Researcher: The starting design is a nanobody against 4a-hydroxytetrahydrobiopterin dehydratase from Myxococcia.

Target: MSVSQLHVDHWARVSREGTAVLSRTFTFPDWKTALAFVNAAGAVADAQDHHPLVELTWGRVTLFVWTHDEGGVGPRDVALCHAINALSPA

Nanobody: QVQLQESGGGTVQPGGSLKLSCSAAPETDLIFYAVGWFRQAPGQEREFVAGIIWFSGKTYYADSVKGRFTISRDNAMNAVYLQMNSVKAEDTAVYYCAAASNVLKLRDPNYYDYWGQGTQVTVSS

Here is the predicted structure of the unmutated complex.
Amino acid sequence: MSVSQLHVDHWARVSREGTAVLSRTFTFPDWKTALAFVNAAGAVADAQDHHPLVELTWGRVTLFVWTHDEGGVGPRDVALCHAINALSPA
Amino acid sequence: QVQLQESGGGTVQPGGSLKLSCSAAPETDLIFYAVGWFRQAPGQEREFVAGIIWFSGKTYYADSVKGRFTISRDNAMNAVYLQMNSVKAEDTAVYYCAAASNVLKLRDPNYYDYWGQGTQVTVSS
């Protein structure tokens, strides 16, 4: 799988502490809605046994997804991002 | 601790319409739940009809009701509705409202922790 095949709609490829990661920021009207999204994303992550780094603040969630064993973005990261995208109404 | 109460059941002619309601007490925060409608005809197992994930508003339908039934939520009334249009004899059943904290198994009645008492819908000529 080439680097170009690792793109997921709405997720950006960024560098975090020297590692390539997939990142997406989600916005919500309040704290509870953002927290409910984190709980749903957590269920997706548990089902895939692959978990994001989650930054949650009032009305905003930023997720970072990468694979430690591969030193960056791999197929499991793409799969997780796709499943998380399916939770979003947009 | 989630208490659900259905209402709106009754008798309706084939091709007619009926709206079911499911309300929760104001202290119940449904934002963390999926809410589903299920139905059970005599001698049959409980089957999924429609569901909604509260925080996102995303809806799901059984193939048998797609295009005829609409699920919706009302944050102010803390309620979920099932609008039943173009009803058929096969829609005759007891309809149950249910809530689940695990949104991945929305179609599976075994993953719903809280259930209403049910409301009868009868489609007859």
């Amino acid at each position: 799988m080439s680097v170009s095949q690792l793109h997921v709609d709405h997720w950006a490829r960024v560098s975090r502490e020297g590692t390539a990661v997939l990142s997406r920021t989600f916005t919500f009207p309040d704290w509870k809605t953002a927290l409910a999204f984190v709980n749903a994303a957590g269920a997706v992550a548990d089902a895939q046994d692959h978990h994001p780094l989650v930054e949650l603040t009032w009305g905003r969630v930023t997720l970072f997804v990468w694979t430690h064993d591969e030193g960056g973005v791999g197929p499991r990261d793409v799969a997780l991002c796709h499943a998380i995208n399916a939770l979003s109404p947009a | 601790q989630v208490q659900l109460q259905e209402s709106g059941g009754g008798t309706v002619q084939p091709g007619g319409s009926l709206k079911l309601s499911c309300s929760a007490a104001p202290e119940t925060d449904l934002i963390f739940y999926a809410v589903g409608w299920f139905r059970q005809a005599p001698g049959q197992e409980r089957e999924f009809v429609a569901g909604i994930i509260w925080f996102s508003g995303k809806t799901y339908y059984a193939d048998s009701v797609k295009g005829r039934f609409t699920i919706s939520r009302d944050n102010a009334m803390n309620a979920v509705y099932l609008q039943m249009n173009s009803v058929k004899a096969e829609d005759t059943a007891v309809y149950y409202c249910a809530a689940a904290s695990n949104v991945l198994k929305l179609r599976d009645p075994n993953y719903y922790d809280y259930w209403g008492q049910g409301t009868q819908v009868t489609v007859s000529s």

How does it sit?

Modeller: All structures and effects here are computed, not measured. Numbering runs sequentially along each chain. In CDR1, D29 forms a salt bridge with target K32, I31 rests against target K32 and T33, and F32 meets target L35 and A36. In CDR2, F55 covers target A36, F37 and A40, S56 touches target P89, and K58 hydrogen-bonds to the backbone of target A86. In CDR3, L104 contacts target V44.

Researcher: How does the first round, S56R with L104R, look for binding?

Modeller: Very poor; predicted binding deteriorates sharply, and no reliable pose emerges. Long, charged arginines may be ill-suited to the nonpolar target residues P89 and V44, though either mutation could be responsible.

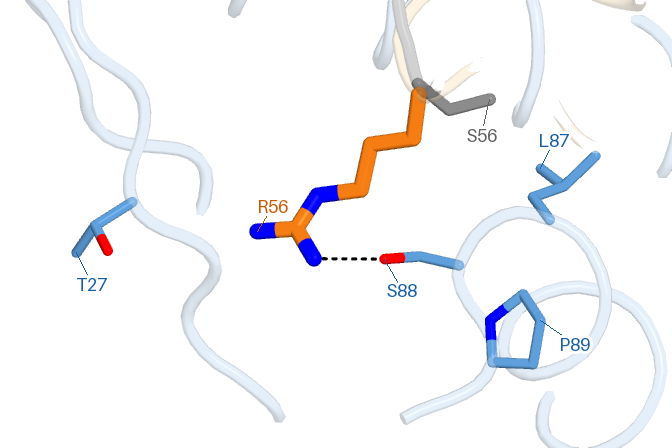
S56R near target L87, S88 and P89, with the old side chain gray, the new one orange and target residues blue. Only one of the repeated predictions is pictured each time, with dashes for its possible hydrogen bonds; the text follows the consensus of the predictions, so the two can differ.

Researcher: What do D29T and I31T do to binding?

Modeller: Decline, predicted to be steep. The nanobody has no convincing placement. Threonine cannot form the salt bridge to target K32, and offers less nonpolar surface than I31 did.

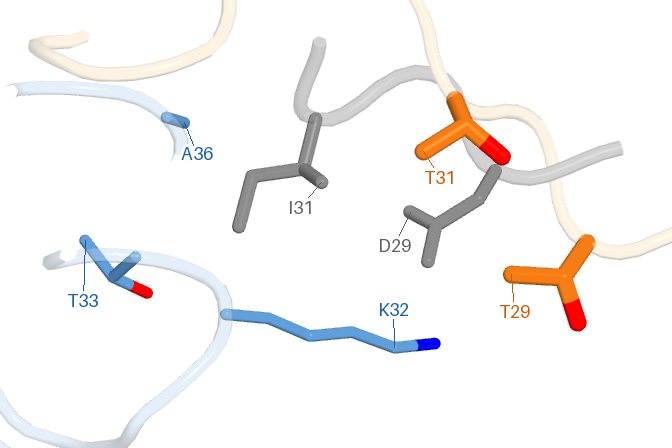
D29T and I31T laid onto the earlier pose, near target K32, T33 and A36.

Researcher: Is Y112M harmful or helpful to the complex?

Modeller: Helpful, by prediction, so it enters the working design. Neither residue at this CDR3 position makes steady target contact. Binder N102 now touches target A43, so an indirect adjustment of the loop is possible, but the cause is unclear.

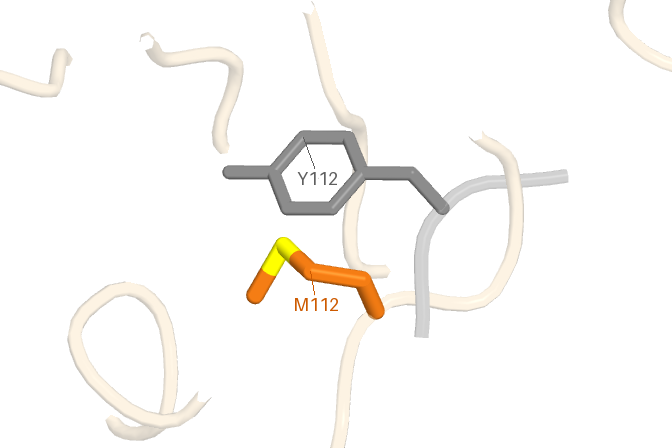
Y112M, with no target residue close enough to be drawn.

Researcher: Is S101L with L104G a neutral change?

Modeller: No, it is predicted to be strongly detrimental, leaving the pose uncertain. S101 only grazes target A43, whereas L104 in the working design nestles against target V44, A86 and L87. Glycine removes that packing, a plausible cause, although S101L may contribute.

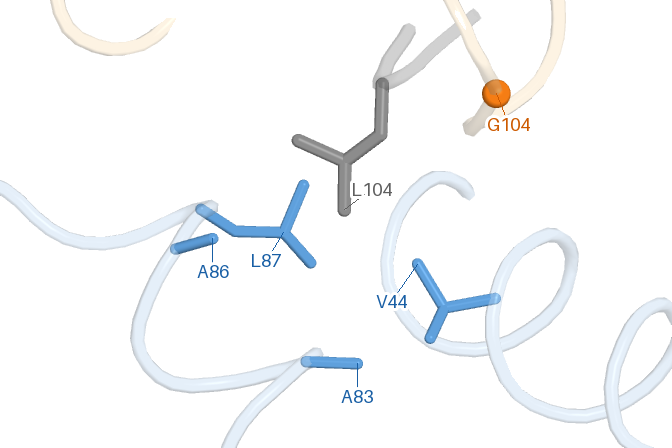
L104G laid onto the earlier pose, near target V44, A86 and L87.

Researcher: How do D29M and I31H look?

Modeller: Much worse for predicted binding, with no dependable pose. Methionine gives up the charge pairing with target K32, while histidine puts a polar ring where isoleucine fits against target K32, T33 and A36.

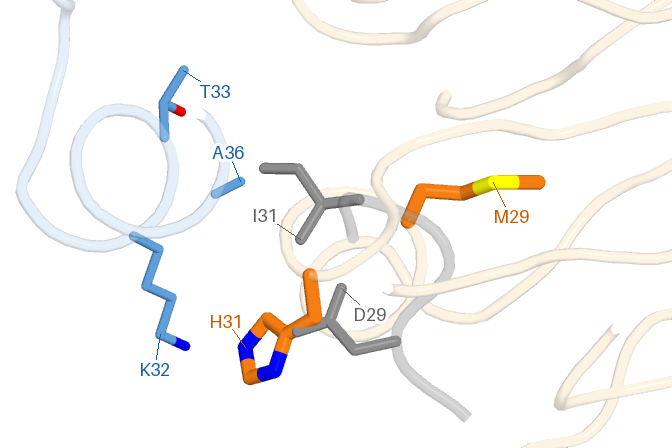
D29M and I31H near target K32, T33 and A36.

Researcher: A verdict on F32S with L104G?

Modeller: Decline, and a large one in the prediction. No clear binding arrangement survives. The pair removes an aromatic ring from target L35, A36 and N39 and the leucine from around target V44, probably leaving too little nonpolar contact.

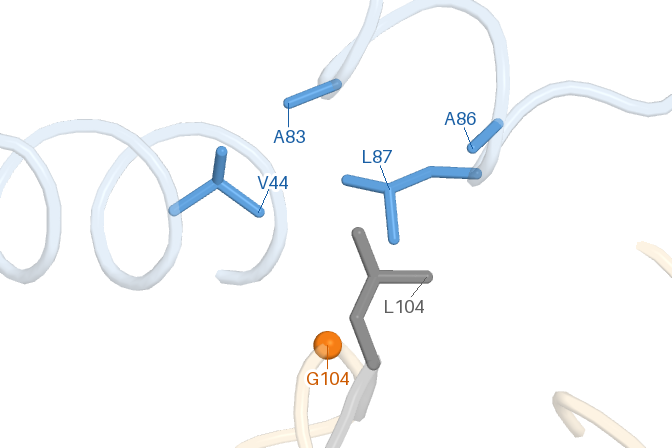
L104G near target V44, A86 and L87.

Researcher: Does I31L alone help or harm?

Modeller: It is predicted to harm binding greatly. Leucine keeps target K32 and A36 but loses T33. Elsewhere, binder S56 and Y60 gain backbone hydrogen bonds, K58 replaces S56 against target P89, and N102 leaves target A43. Since leucine and isoleucine are isomers, shape seems to matter, though the contacts hardly explain so large a drop.

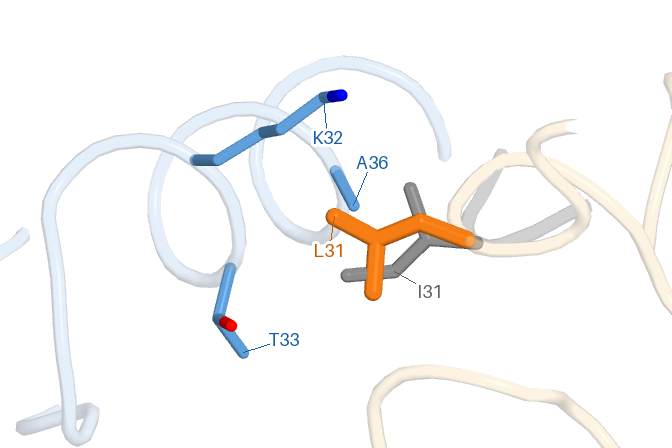
I31L near target K32, T33 and A36.

Researcher: Is F55L with L104W neutral?

Modeller: No, modelled binding falls steeply and the placement becomes unreliable. Leucine lacks the flat ring that covers target A36, F37 and A40, and tryptophan may be too bulky beside target V44. Their effects cannot be separated.

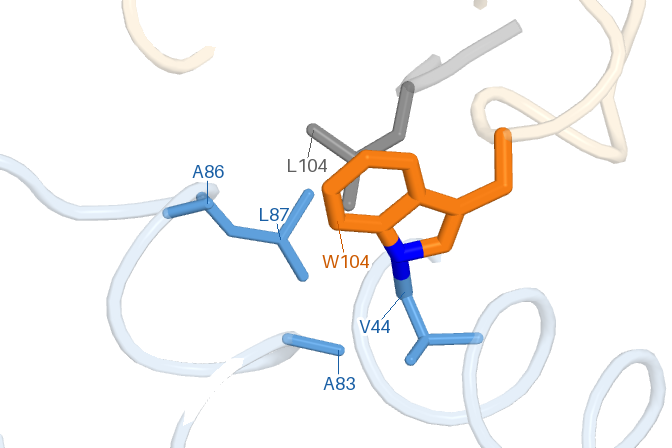
L104W near target V44, A86 and L87.

Researcher: How does D29E look?

Modeller: Unremarkable, with predicted binding about the same. Glutamate is one carbon longer and keeps the salt bridge to target K32, suggesting that either length is tolerated. The working design retains D29.

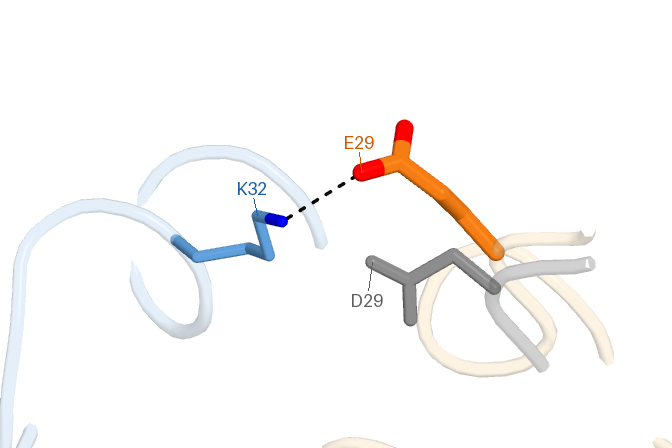
D29E beside target K32.

Researcher: Sum up F32G with F55I.

Modeller: Decline; the predicted loss is severe, with no trustworthy pose. Both rings lying on the target helix around A36 disappear. Its small alanines probably leave room for broad side chains, which glycine and isoleucine cannot supply.

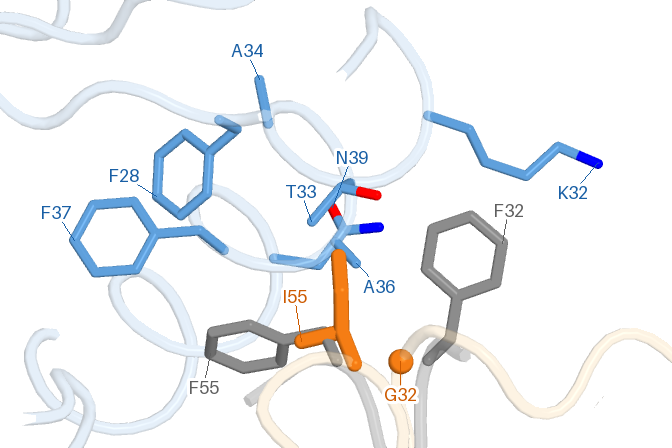
F32G and F55I laid onto the earlier pose, near target A36, F37 and N39.

Researcher: Are V103I and L104E helpful or harmful?

Modeller: Very harmful, as modelled, and the pose is unresolved. V103 only brushes target A40 and L87, so isoleucine is a modest change there. Putting a carboxylate against nonpolar target V44, A86 and L87 seems the likelier problem.

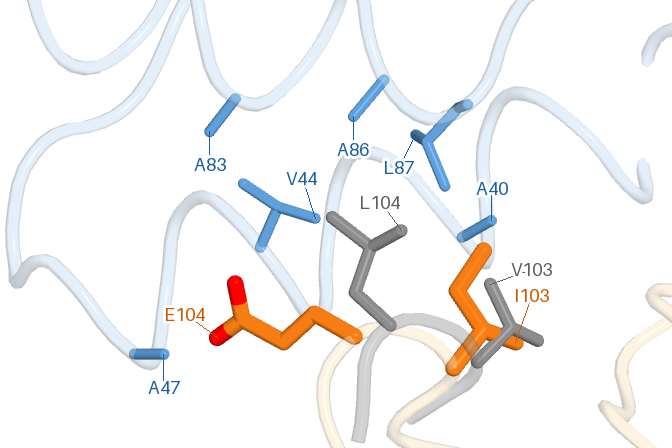
V103I and L104E laid onto the earlier pose, near target A40, V44 and L87.

Researcher: Is F55Y with L104F neutral?

Modeller: No, it is expected to weaken binding greatly. Tyrosine keeps the old contacts and adds target T33, but F104 holds only V44, losing target A86 and L87. Binder K58 and V103 gain contacts while I31 and N102 lose some. The added hydroxyl or the larger ring at 104 may disturb the fit.

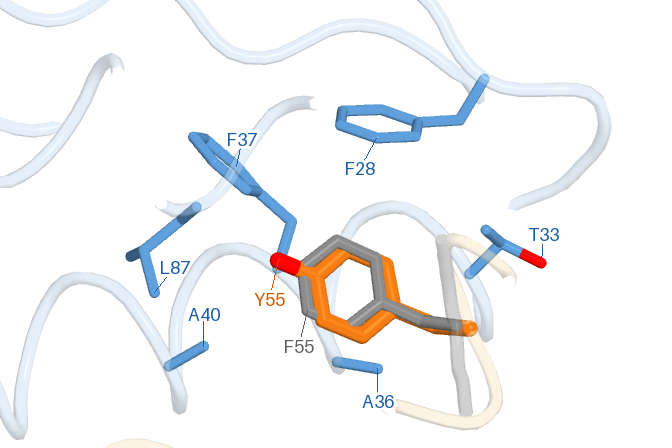
F55Y near target T33, A36, F37 and A40.

Researcher: How does D29M look on its own?

Modeller: Very poor; predicted binding drops sharply, with no settled pose. Given that glutamate is tolerated, this points to the negative charge facing target K32 as the important feature.

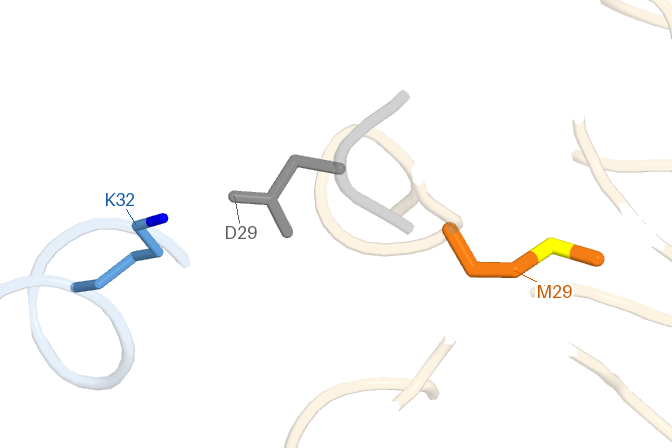
D29M laid onto the earlier pose, beside target K32.

Researcher: A verdict on S56N with K58I?

Modeller: Improvement, in the prediction, and both join the working design. N56 trades serine's contact with target P89 for a hydrogen bond to the backbone of target L87. K58 was only skimming target A86, whereas I58 lies against target L87 and P89. Binder V103 gains target A40, L104 exchanges target A86 for A43, and I31 and N102 each lose a contact. The pair may grip the target's tail better.

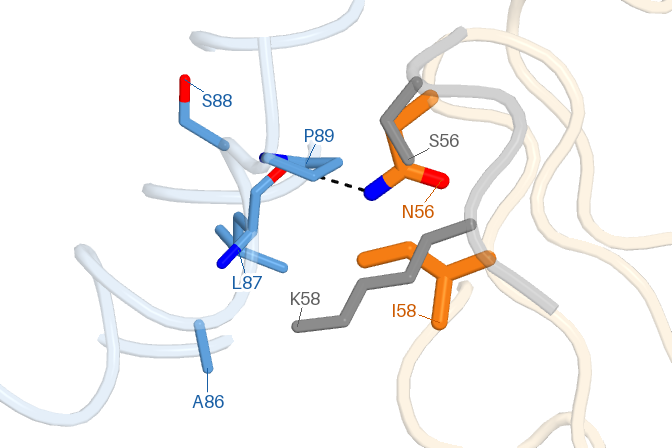
S56N and K58I near target A86, L87, S88 and P89.

Researcher: Do N56S and S101E help or harm?

Modeller: They harm predicted binding. Serine loses the hydrogen bond to target L87, and E101 merely grazes target A43. Binder L104 leaves that alanine, although I31, F32 and N102 gain contacts. The lost bond may matter, but so may the new charge. The working design keeps N56 and S101.

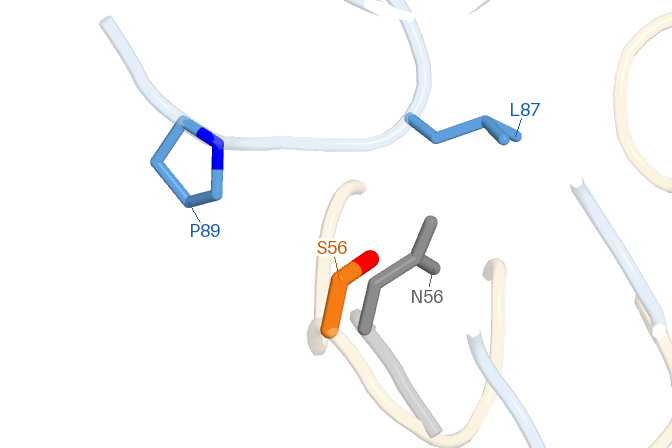
N56S near target L87 and P89.

Researcher: Is D29E with I58R neutral?

Modeller: No, it is predicted to be beneficial, and both are kept. E29 retains the salt bridge and also lies against target K32. R58 gives up isoleucine's packing for hydrogen bonds to the backbone of target A86 and S88, plus contact with target A90. Arginine's reach and multiple donors suit backbone carbonyls. D29E was neutral earlier, which suggests I58R matters more, but it is not isolated.

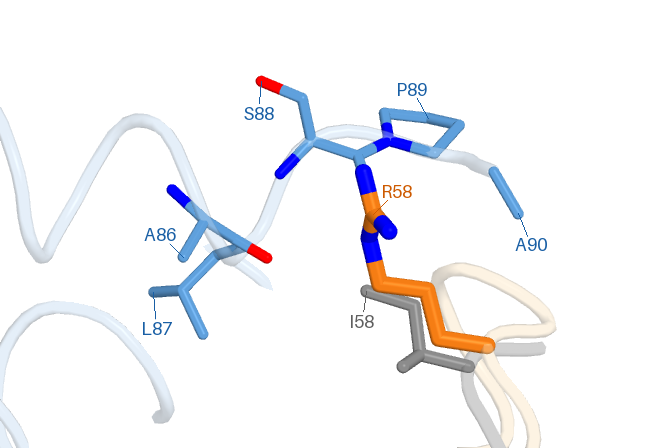
I58R near target A86, S88 and A90.

Researcher: Which design is best overall?

Modeller: That last one, carrying D29E, S56N, K58R and Y112M relative to the start. Its predicted binding is far better, and its interface is modelled with confidence.

Final sequence: QVQLQESGGGTVQPGGSLKLSCSAAPETELIFYAVGWFRQAPGQEREFVAGIIWFNGRTYYADSVKGRFTISRDNAMNAVYLQMNSVKAEDTAVYYCAAASNVLKLRDPNYMDYWGQGTQVTVSS

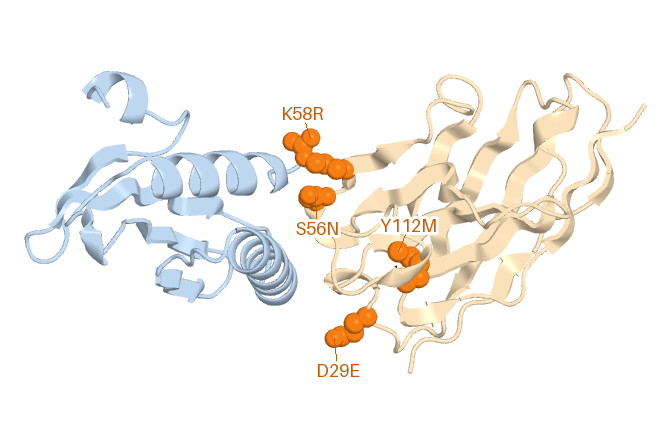
The final complex, with the target pale blue, the binder pale orange and side chains that differ from the start as orange spheres.

Researcher: What does this target want from a binder?

Modeller: The predictions favor a nonpolar center with polar contacts at its edges. At one edge, they favor an acid at binder position 29 facing target K32, with isoleucine specifically at 31. In the center, they favor keeping F32 and F55 over the target helix around A36, and L104 against target A43 and V44, with V103 beside it. At the other edge, N56 and R58 supply hydrogen bonds to the backbone of target A86 to S88. M112 is favored without direct contact.

Avoid neutralizing position 29 or reshaping 31. Shrinking the phenylalanines, or making 104 charged, aromatic or glycine, also fares badly, though that evidence comes entirely from paired mutations.